Target, AraC-type arabinose-binding/dimerisation domain-containing protein from an unclassified Halothiobacillus: MRGVHPVIRVSIMAESARQKSKKQRLRHPYVRHRALSAAEILGDHASKRMLLPETAWGLSVHELELPCGAQTCALGEHDQEIIWQITAGSGLMMLGAEQFAVVPGDVIYIQPDTAHSIRSMASTPLRINCIRHARCFSSP

Starting antibody Fv, with the heavy chain (HC) and light chain (LC) each numbered sequentially: VH: EVQLQQSGAELVRPGALVKLSCKASGFDLARYEMHWVKQRPEQGLELIGWIIAIAGNIIYDPKFQDKASITADTSSNTAYLQLSSLTSEDTAVYYCARDLAVEKTYWGQGTTLTVSS VL: DIKMTQSPSSMSASLGESVTITCKASRDLDGRLSWYQQKPWKSPKTLIYYADNLKDGVPSRFSGSGSGQDYSLTISSLESDDTATYYCLQDYELLGTFGSGTKLELK

Co-folded model of the target and the binder:
């Protein structure tokens, strides 16, 4: 039976790269398998994993996992370049005025201040690495 | 330039089967929702269903589930609508469209199907 | 499935008048409603997306409004070129549903 699938809305808060600055920056090689990062449940069975420590210099990386049918809230006010890398599942991406499908292996570049959202479309969960670049620092 | 070019008009007999085509240019058809829309003479628009070929998603309105088959050939960048067991109720113009409900939507020119005994 | 009730089914209006076409959905659409114009023998054309966003190139006399279950398309200062049939579409569900249409004729 071809039924209507419920749309599950997930609110994803924008991350402030500078408000979590630590006393000391990461100064050694860092390797992390996603399974070793704890999943934070976001409601509606969506989850987030932080893949870099807060002591990273200017990048943040987290994994977002959306159950089938879940959709992120539209985000459009950000001063960062954002990269989404699709690692599992499939989704329908809204980016600016465009809508298109994405599948594992895809990398999506999101310009600063660009409206974006994604809906999970596959029977398996949609998994995304979200990479954000803060502005460059002048060297101390 | 994004364009959708649909196949030419069809005149067919009841009980037959027809396959309508929608060839895309200017974009990779496989990444977009490709919709099929029916419009009977002097009637409204009815959404038949859509396909996203790269993701393997195909969705039909229940009214058309036993009437229509939506496919795509990504190597020729073409979407298809197959209609079976044709009756006079299938006489209509059939449109393909890339996306609906977003700013960048594009429609084909329509294909007139006439089912006549 | 979401039922869409579009009204009126037809209307006549004079040049320069303002007209409003409505769509009511059987459930909250969260703003996921769009408006289309179709002239005789032509493909439909998008006017409004996400309830109130005007598509580039569409004259500013067209506007969309509404939320929840109730949405409207307003055409201010009618011109002869506005003679057409107008449709709403919900895309809240994976499969969208068109309204029944409103045929607009000039007196």
């Amino acid at each position: 039976m071809r039924g209507v699938h419920p749309v599950i809305r997930v609110s994803i808060m924008a991350e402030s790269a500078r408000q979590k600055s630590k006393k000391q920056r990461l100064r050694h090689p860092y390797v992390r398998h996603r399974a070793l990062s704890a999943a934070e449940i976001l409601g509606d069975h969506a989850s987030k994993r932080m893949l870099l420590p807060e002591t990273a210099w200017g990048l943040s990386v987290h994994e977002l996992e959306l159950p089938c049918g879940a959709q992120t809230c539209a985000l459009g006010e950000h001063d960062q370049e954002i990269i989404w890398q699709i690692t599992a599942g499939s989704g329908l991406m809204m980016l600016g005025a465009e809508q298109f499908a994405v599948v594992p292996g895809d990398v999506i570049y999101i310009q600063p201040d660009t409206a974006h959202s994604i809906r999970s479309m596959a029977s398996t969960p949609l998994r995304i690495n979200c990479i954000r670049h803060a502005r460059c620092f002048s060297s101390p | 330039e994004v364009q959708l070019q649909q196949s030419g008009a069809e005149l067919v007999r009841p009980g037959a089967l027809v396959k309508l085509s929608c060839k895309a240019s200017g974009f990779d058809l496989a990444r977009y929702e490709m919709h099929w829309v029916k419009q009977r003479p002097e009637q409204g628009l009815e959404l038949i269903g859509w396909i996203i070929a790269i993701a393997g998603n195909i969705i039909y309105d229940p009214k058309f589930q036993d009437k229509a088959s939506i496919t795509a050939d990504t190597s020729s960048n073409t979407a298809y609508l197959q209609l079976s067991s044709l009756t006079s109720e299938d006489t209509a113009v059939y449109y393909c469209a890339r996306d609906l409900a977003v700013e960048k939507t594009y429609w084909g020119q329509g294909t007139t199907l006439t089912v006549s005994s | 499935d979401i039922k869409m009730t579009q009204s009126p089914s037809s209307m006549s209006a004079s040049l320069g008048e303002s007209v409003t076409i409505t769509c009511k959905a059987s459930r909250d659409l969260d703003g996921r409603l769009s408006w289309y114009q179709q002239k005789p023998w032509k493909s439909p054309k998008t006017l409004i997306y996400y309830a109130d966003n005007l598509k580039d190139g569409v004259p500013s006399r067209f506007s969309g409004s509404g939320s929840g279950q109730d949405y409207s398309l307003t055409i201010s200062s009618l011109e002869s070129d506005d003679t057409a049939t107008y449709y709403c579409l919900q895309d809240y569900e994976l499969l969208g549903t068109f309204g029944s249409g409103t045929k607009l004729e000039l007196k």

All structures and binding outcomes here came from computational predictions of the complex, and none was measured.

## Candidate 1

The substitutions LC R32W and LC E93K were predicted to destabilize binding relative to the starting design. LC R32, in CDR-L1, had sat near the like-charged target R119, while LC E93, in CDR-L3, had no consistent contact. Removing a repulsion might seem helpful, but the variant could not be placed reliably on the target, leaving the loss unexplained. The starting design remained the running best.

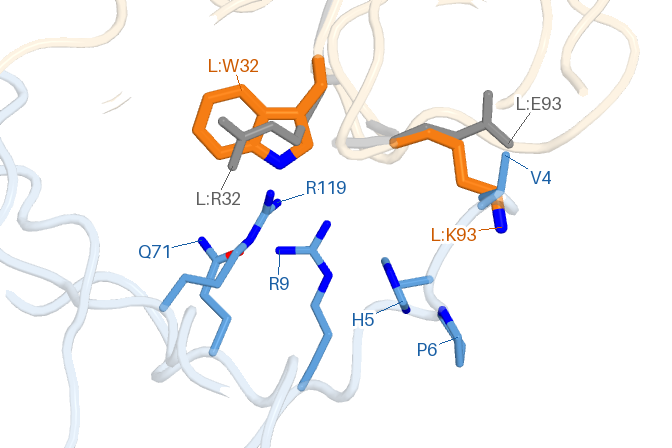
LC R32W and E93K laid onto the earlier pose near target R9, Q71 and R119, with old side chains gray, new ones orange and target residues blue. The close-ups each come from a single predicted structure, whose polar contacts are dashed; the text goes by what most predictions agree on, which may be fewer bonds.

## Candidate 2

For LC R32W with LC L94I, predicted affinity decreased relative to the running best. LC L94, in CDR-L3, had rested against target M121. Isoleucine is just as hydrophobic but branches closer to the backbone. The modelled complex was again too uncertain to show what either new side chain did, and the pair was dropped.

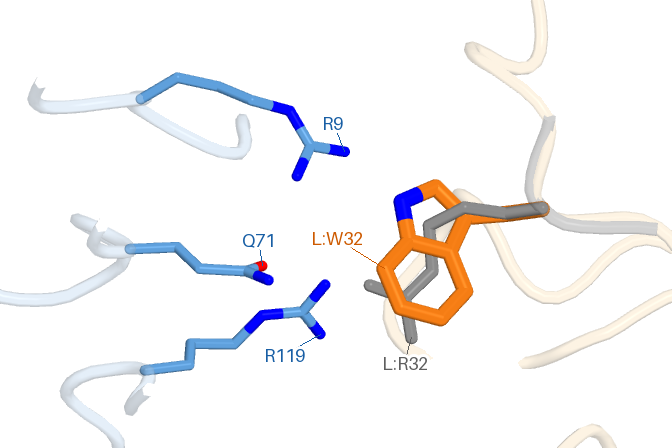
LC R32W laid onto the earlier pose beside target R9, Q71 and R119.

## Candidate 3

The computed outcome of HC I54F and HC D99Y was a large loss in target engagement. HC I54, in CDR-H2, had leaned on target V103, and HC D99, in CDR-H3, had hydrogen-bonded to target Q99. Two bulky rings may have crowded these sites, though no dependable binding arrangement emerged to check this. Neither was kept.

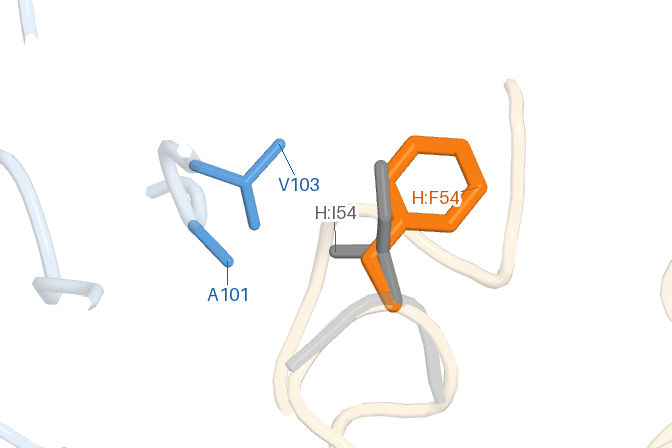
HC I54F laid onto the earlier pose near target A101 and V103.

## Candidate 4

With HC Y32S and LC E93K, the variant's affinity was estimated to be much higher than that of the running best. HC Y32, in CDR-H1, had lain against target Q99 and F100, whereas the small serine made no lasting contact. LC K93 only grazed target V4 and R119.

Elsewhere, HC I52 met target M121, the LC D91 backbone hydrogen-bonded to target R119, and HC N57 moved its hydrogen bond from the target M121 backbone to S90. HC R98 lost its salt bridge to target E98, and HC V102 left target M94. Removing the ring may have let the binder settle differently, but neither substitution could be credited alone. This became the running best.

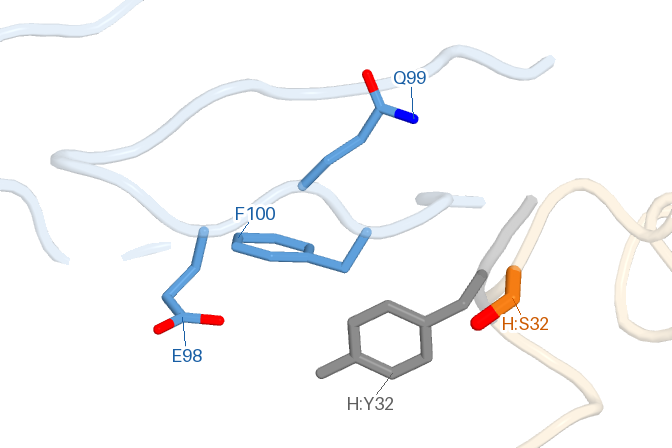
HC Y32S beside target E98, Q99 and F100.

## Candidate 5

Next came HC G56D, LC K93E and LC G96P, and predicted affinity improved. HC 56, in CDR-H2, and LC 96, in CDR-L3, had no stable target contact before or after, and the restored LC E93 just brushed target R119. HC N57 switched back from target S90 to the M121 backbone. Replacing glycines can stiffen loops, which may have helped, but the contacts explained little. All three were carried forward.

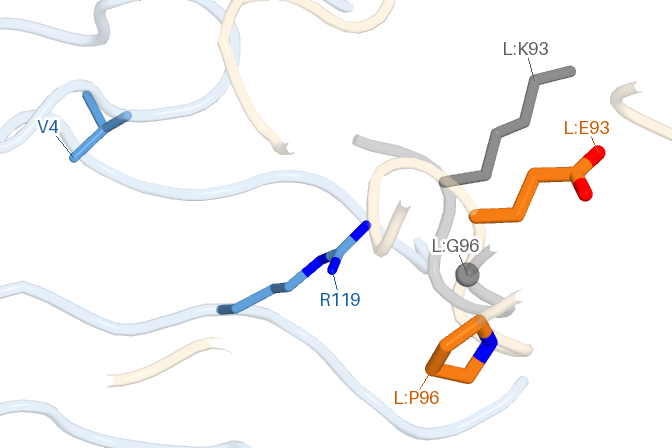
LC K93E and G96P, shown with target V4 and R119.

## Candidate 6

With LC R32W and LC L94I on this newer background, the binder was predicted to bind much less tightly. By now LC R32 hydrogen-bonded to target Q71 and lay along R119 despite their shared charge. Tryptophan instead touched target H5 and Q71. LC L94 had nestled against target G69, R119 and M121, but isoleucine reached only target M1.

LC D91 gained a salt bridge to target R119, while LC Y92 lost its backbone hydrogen bond to that residue. Giving up the leucine's contacts plausibly contributed to the loss. The running best stood.

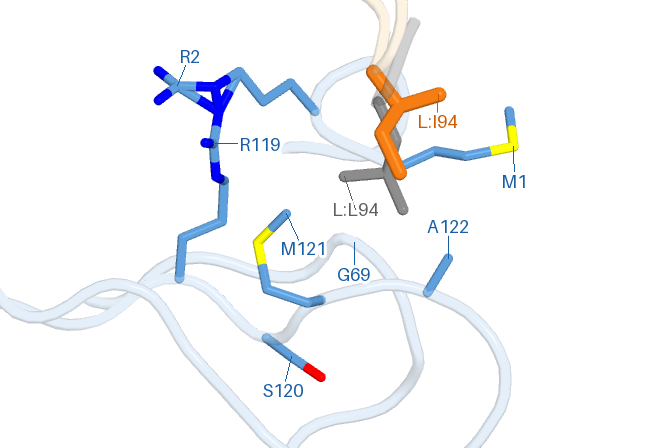
LC L94I with target M1, G69, R119 and M121.

## Candidate 7

Combining LC R32W, LC E93K and LC L94I was predicted to be strongly destabilizing for binding. LC W32 touched only target Q71. LC K93 met target G69 and made a backbone hydrogen bond to R119, and LC I94 contacted target C68, G69 and M121. LC D91 again gained its salt bridge as LC Y92 lost its hydrogen bond. Keeping contact with target M121 was evidently not enough, and the set was discarded.

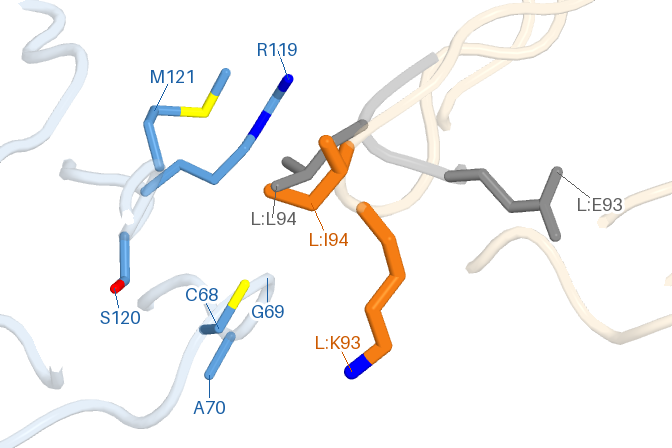
LC L94I and E93K near target C68, G69, R119 and M121.

## Candidate 8

For LC R32W and LC E93K, with the leucine left in place, computed affinity fell far below the running best. The binder shifted, leaving LC W32 against target Q71 and LC K93 without a regular partner. LC L94 traded target R119 for C68, HC D99 lost its packing against target Q99, and the same LC D91 and Y92 exchange recurred. The isoleucine therefore could not be the whole explanation for these losses. Neither substitution was retained.

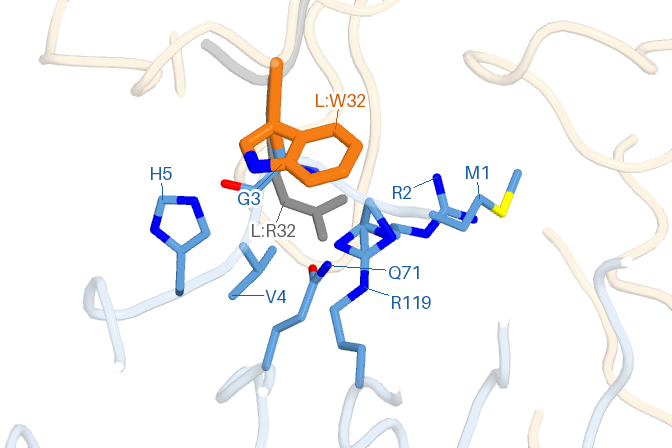
LC R32W with target H5, Q71 and R119.

## Candidate 9

The predicted outcome of LC Y50F, LC Y92F and LC L94N was a loss of engagement. LC 50, in CDR-L2, stayed clear of the target. In CDR-L3, LC F92 kept the backbone hydrogen bond to target R119 but lost the tyrosine's contact with target H5. The polar LC N94 touched target M121 but no longer G69 or R119. Thinner packing along this loop was a likely cause, and the running best was unchanged.

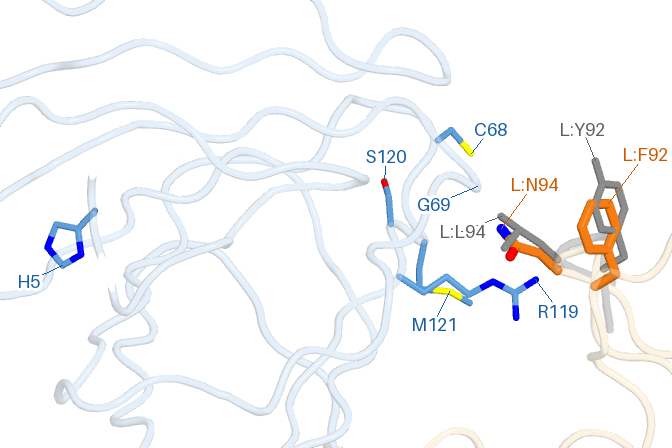
LC L94N and Y92F near target H5, G69, R119 and M121.

## Candidate 10

The HC D99Q and LC Y92N variant's affinity was estimated to be far lower than that of the running best. HC Q99 still touched target Q99 but lacked the aspartate's hydrogen bond. LC N92 gave up target H5 and the backbone bond to R119, which it now merely skimmed. HC E33 also lost contact with target L92, as did LC L94 with target R119. Both chains seemed to loosen their hold, and the pair was set aside.

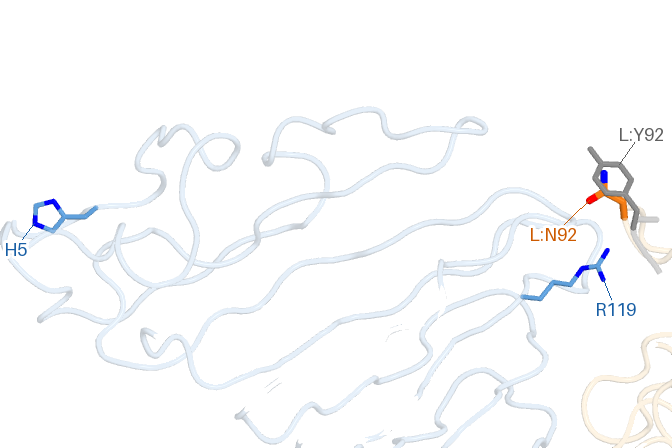
LC Y92N beside target H5 and R119.

## Candidate 11

After LC Y50F, LC N53L and LC L94K, modelled affinity worsened. Neither CDR-L2 position engaged the target before or after. LC K94 still touched target M121 and hydrogen-bonded to the backbone of M121 and A122, but it lost target G69 and R119. HC I52 also came away from target M121. The new polar bonds apparently did not repay the lost packing, so nothing was carried forward.

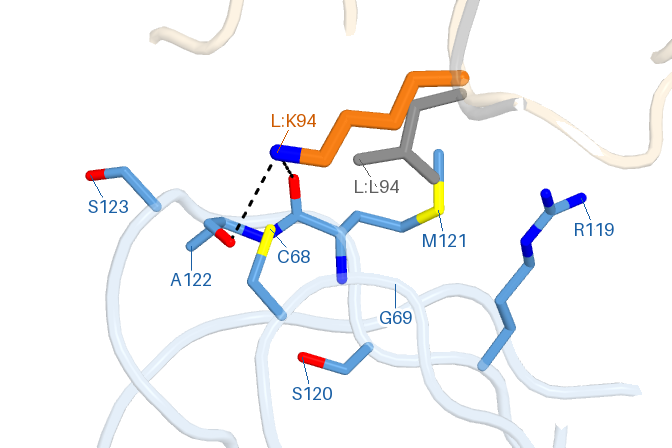
LC L94K near target R119, M121 and A122.

## Candidate 12

With HC E33L and LC R32W, the binder was predicted to bind more tightly. HC 33, in CDR-H1, kept its contact with target L92, now pairing leucine with leucine instead of putting a charge against a hydrophobic side chain.

The binder shifted, and LC W32 lay against target R9 and Q71, where a broad ring suits their flat side-chain ends. LC D91 exchanged its backbone bond to target R119 for salt bridges to both R9 and R119. LC Y92 moved from target H5 to I8, and LC L94 left target R119.

Every earlier candidate with this tryptophan had lost, so its value probably depended on the accompanying substitutions and the new orientation. Neither substitution was tested alone. Both entered the running best.

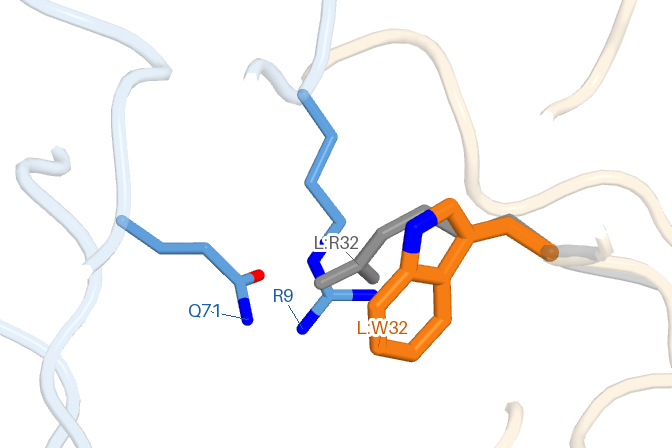
LC R32W beside target R9 and Q71, with the old binder laid onto the new pose.

## Candidate 13

Together, HC R31S, LC R27S and LC L94Y were predicted to destabilize binding severely. HC R31, in CDR-H1, had hydrogen-bonded to the target A101 backbone and formed a salt bridge with D106. LC R27, in CDR-L1, had touched target I8. LC L94 had sat against target V7 and M121, with a backbone bond to V7. Serine cannot match arginine's reach or charge, and tyrosine may have been too bulky, but the variant's placement was too uncertain to assign blame. It was dropped.

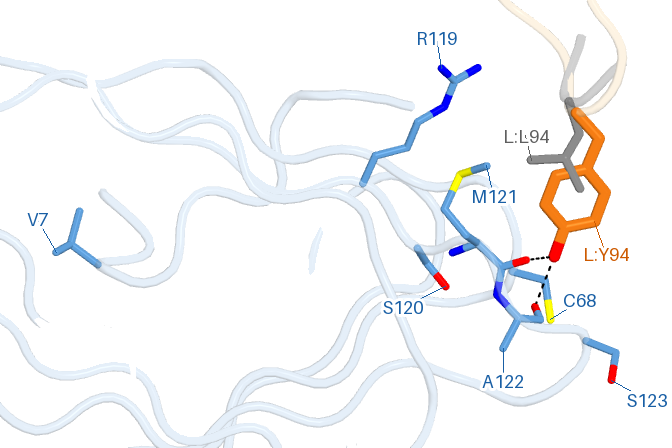
LC L94Y laid onto the earlier pose near target V7 and M121.

## Candidate 14

For LC D91N and LC L94Q, predicted affinity decreased relative to the running best. The neutral LC N91 lost the salt bridges to target R9 and R119, and its backbone bond moved from R9 to R119. LC Q94 hydrogen-bonded to the target M121 backbone but gave up the leucine's packing and its bond to target V7.

As the binder shifted, HC I52 gained target L92, but HC V102, LC W32 and LC Y92 lost target M94, R9 and I8, respectively. The acid and the leucine may both have helped hold the previous orientation. Neither substitution was kept.

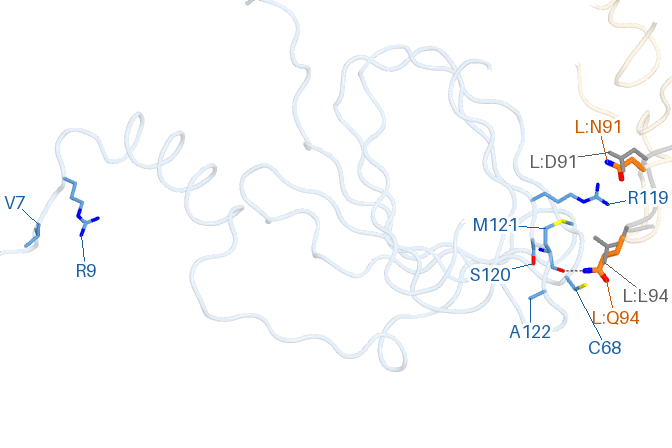
LC L94Q and D91N near target V7, R9, R119 and M121.

## The final design

Candidate 12 was the overall best, with a confidently modelled interface and predicted binding far better than at the start. It carried HC Y32S, E33L and G56D, plus LC R32W and G96P.

Final sequence: VH: EVQLQQSGAELVRPGALVKLSCKASGFDLARSLMHWVKQRPEQGLELIGWIIAIADNIIYDPKFQDKASITADTSSNTAYLQLSSLTSEDTAVYYCARDLAVEKTYWGQGTTLTVSS VL: DIKMTQSPSSMSASLGESVTITCKASRDLDGWLSWYQQKPWKSPKTLIYYADNLKDGVPSRFSGSGSGQDYSLTISSLESDDTATYYCLQDYELLPTFGSGTKLELK

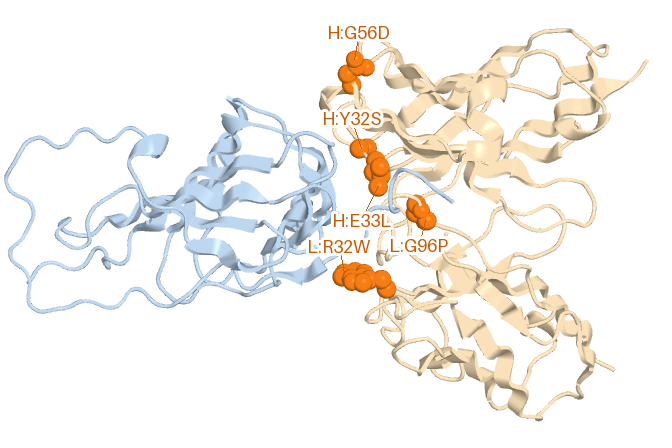
The whole final complex, with the target pale blue, the binder pale orange and side chains that differ from the start as orange spheres.

## What this target wants

On the heavy chain, the predictions favored hydrophobic side chains against hydrophobic target residues: HC L33 on L92, HC W50 and I52 on M121, HC I54 on V103, and HC V102 on M94. Polar anchors accompanied them, with HC R31 holding target A101 and D106, HC N57 the target M121 backbone, HC D99 target Q99, and HC K104 target E98. A small residue at HC 32 was compatible with a large predicted gain.

On the light chain, they favored an acid at LC 91 for target R9 and R119, tyrosine at LC 92 along target I8 and R9, and leucine at LC 94 against target V7 and M121. Tryptophan at LC 32 was favored only in the candidate that also had HC L33.

The predictions argued against replacing LC L94 or HC D99, shortening HC R31, and neutralizing LC D91. Each of those changes came with other substitutions, so the evidence concerns combinations more than single residues.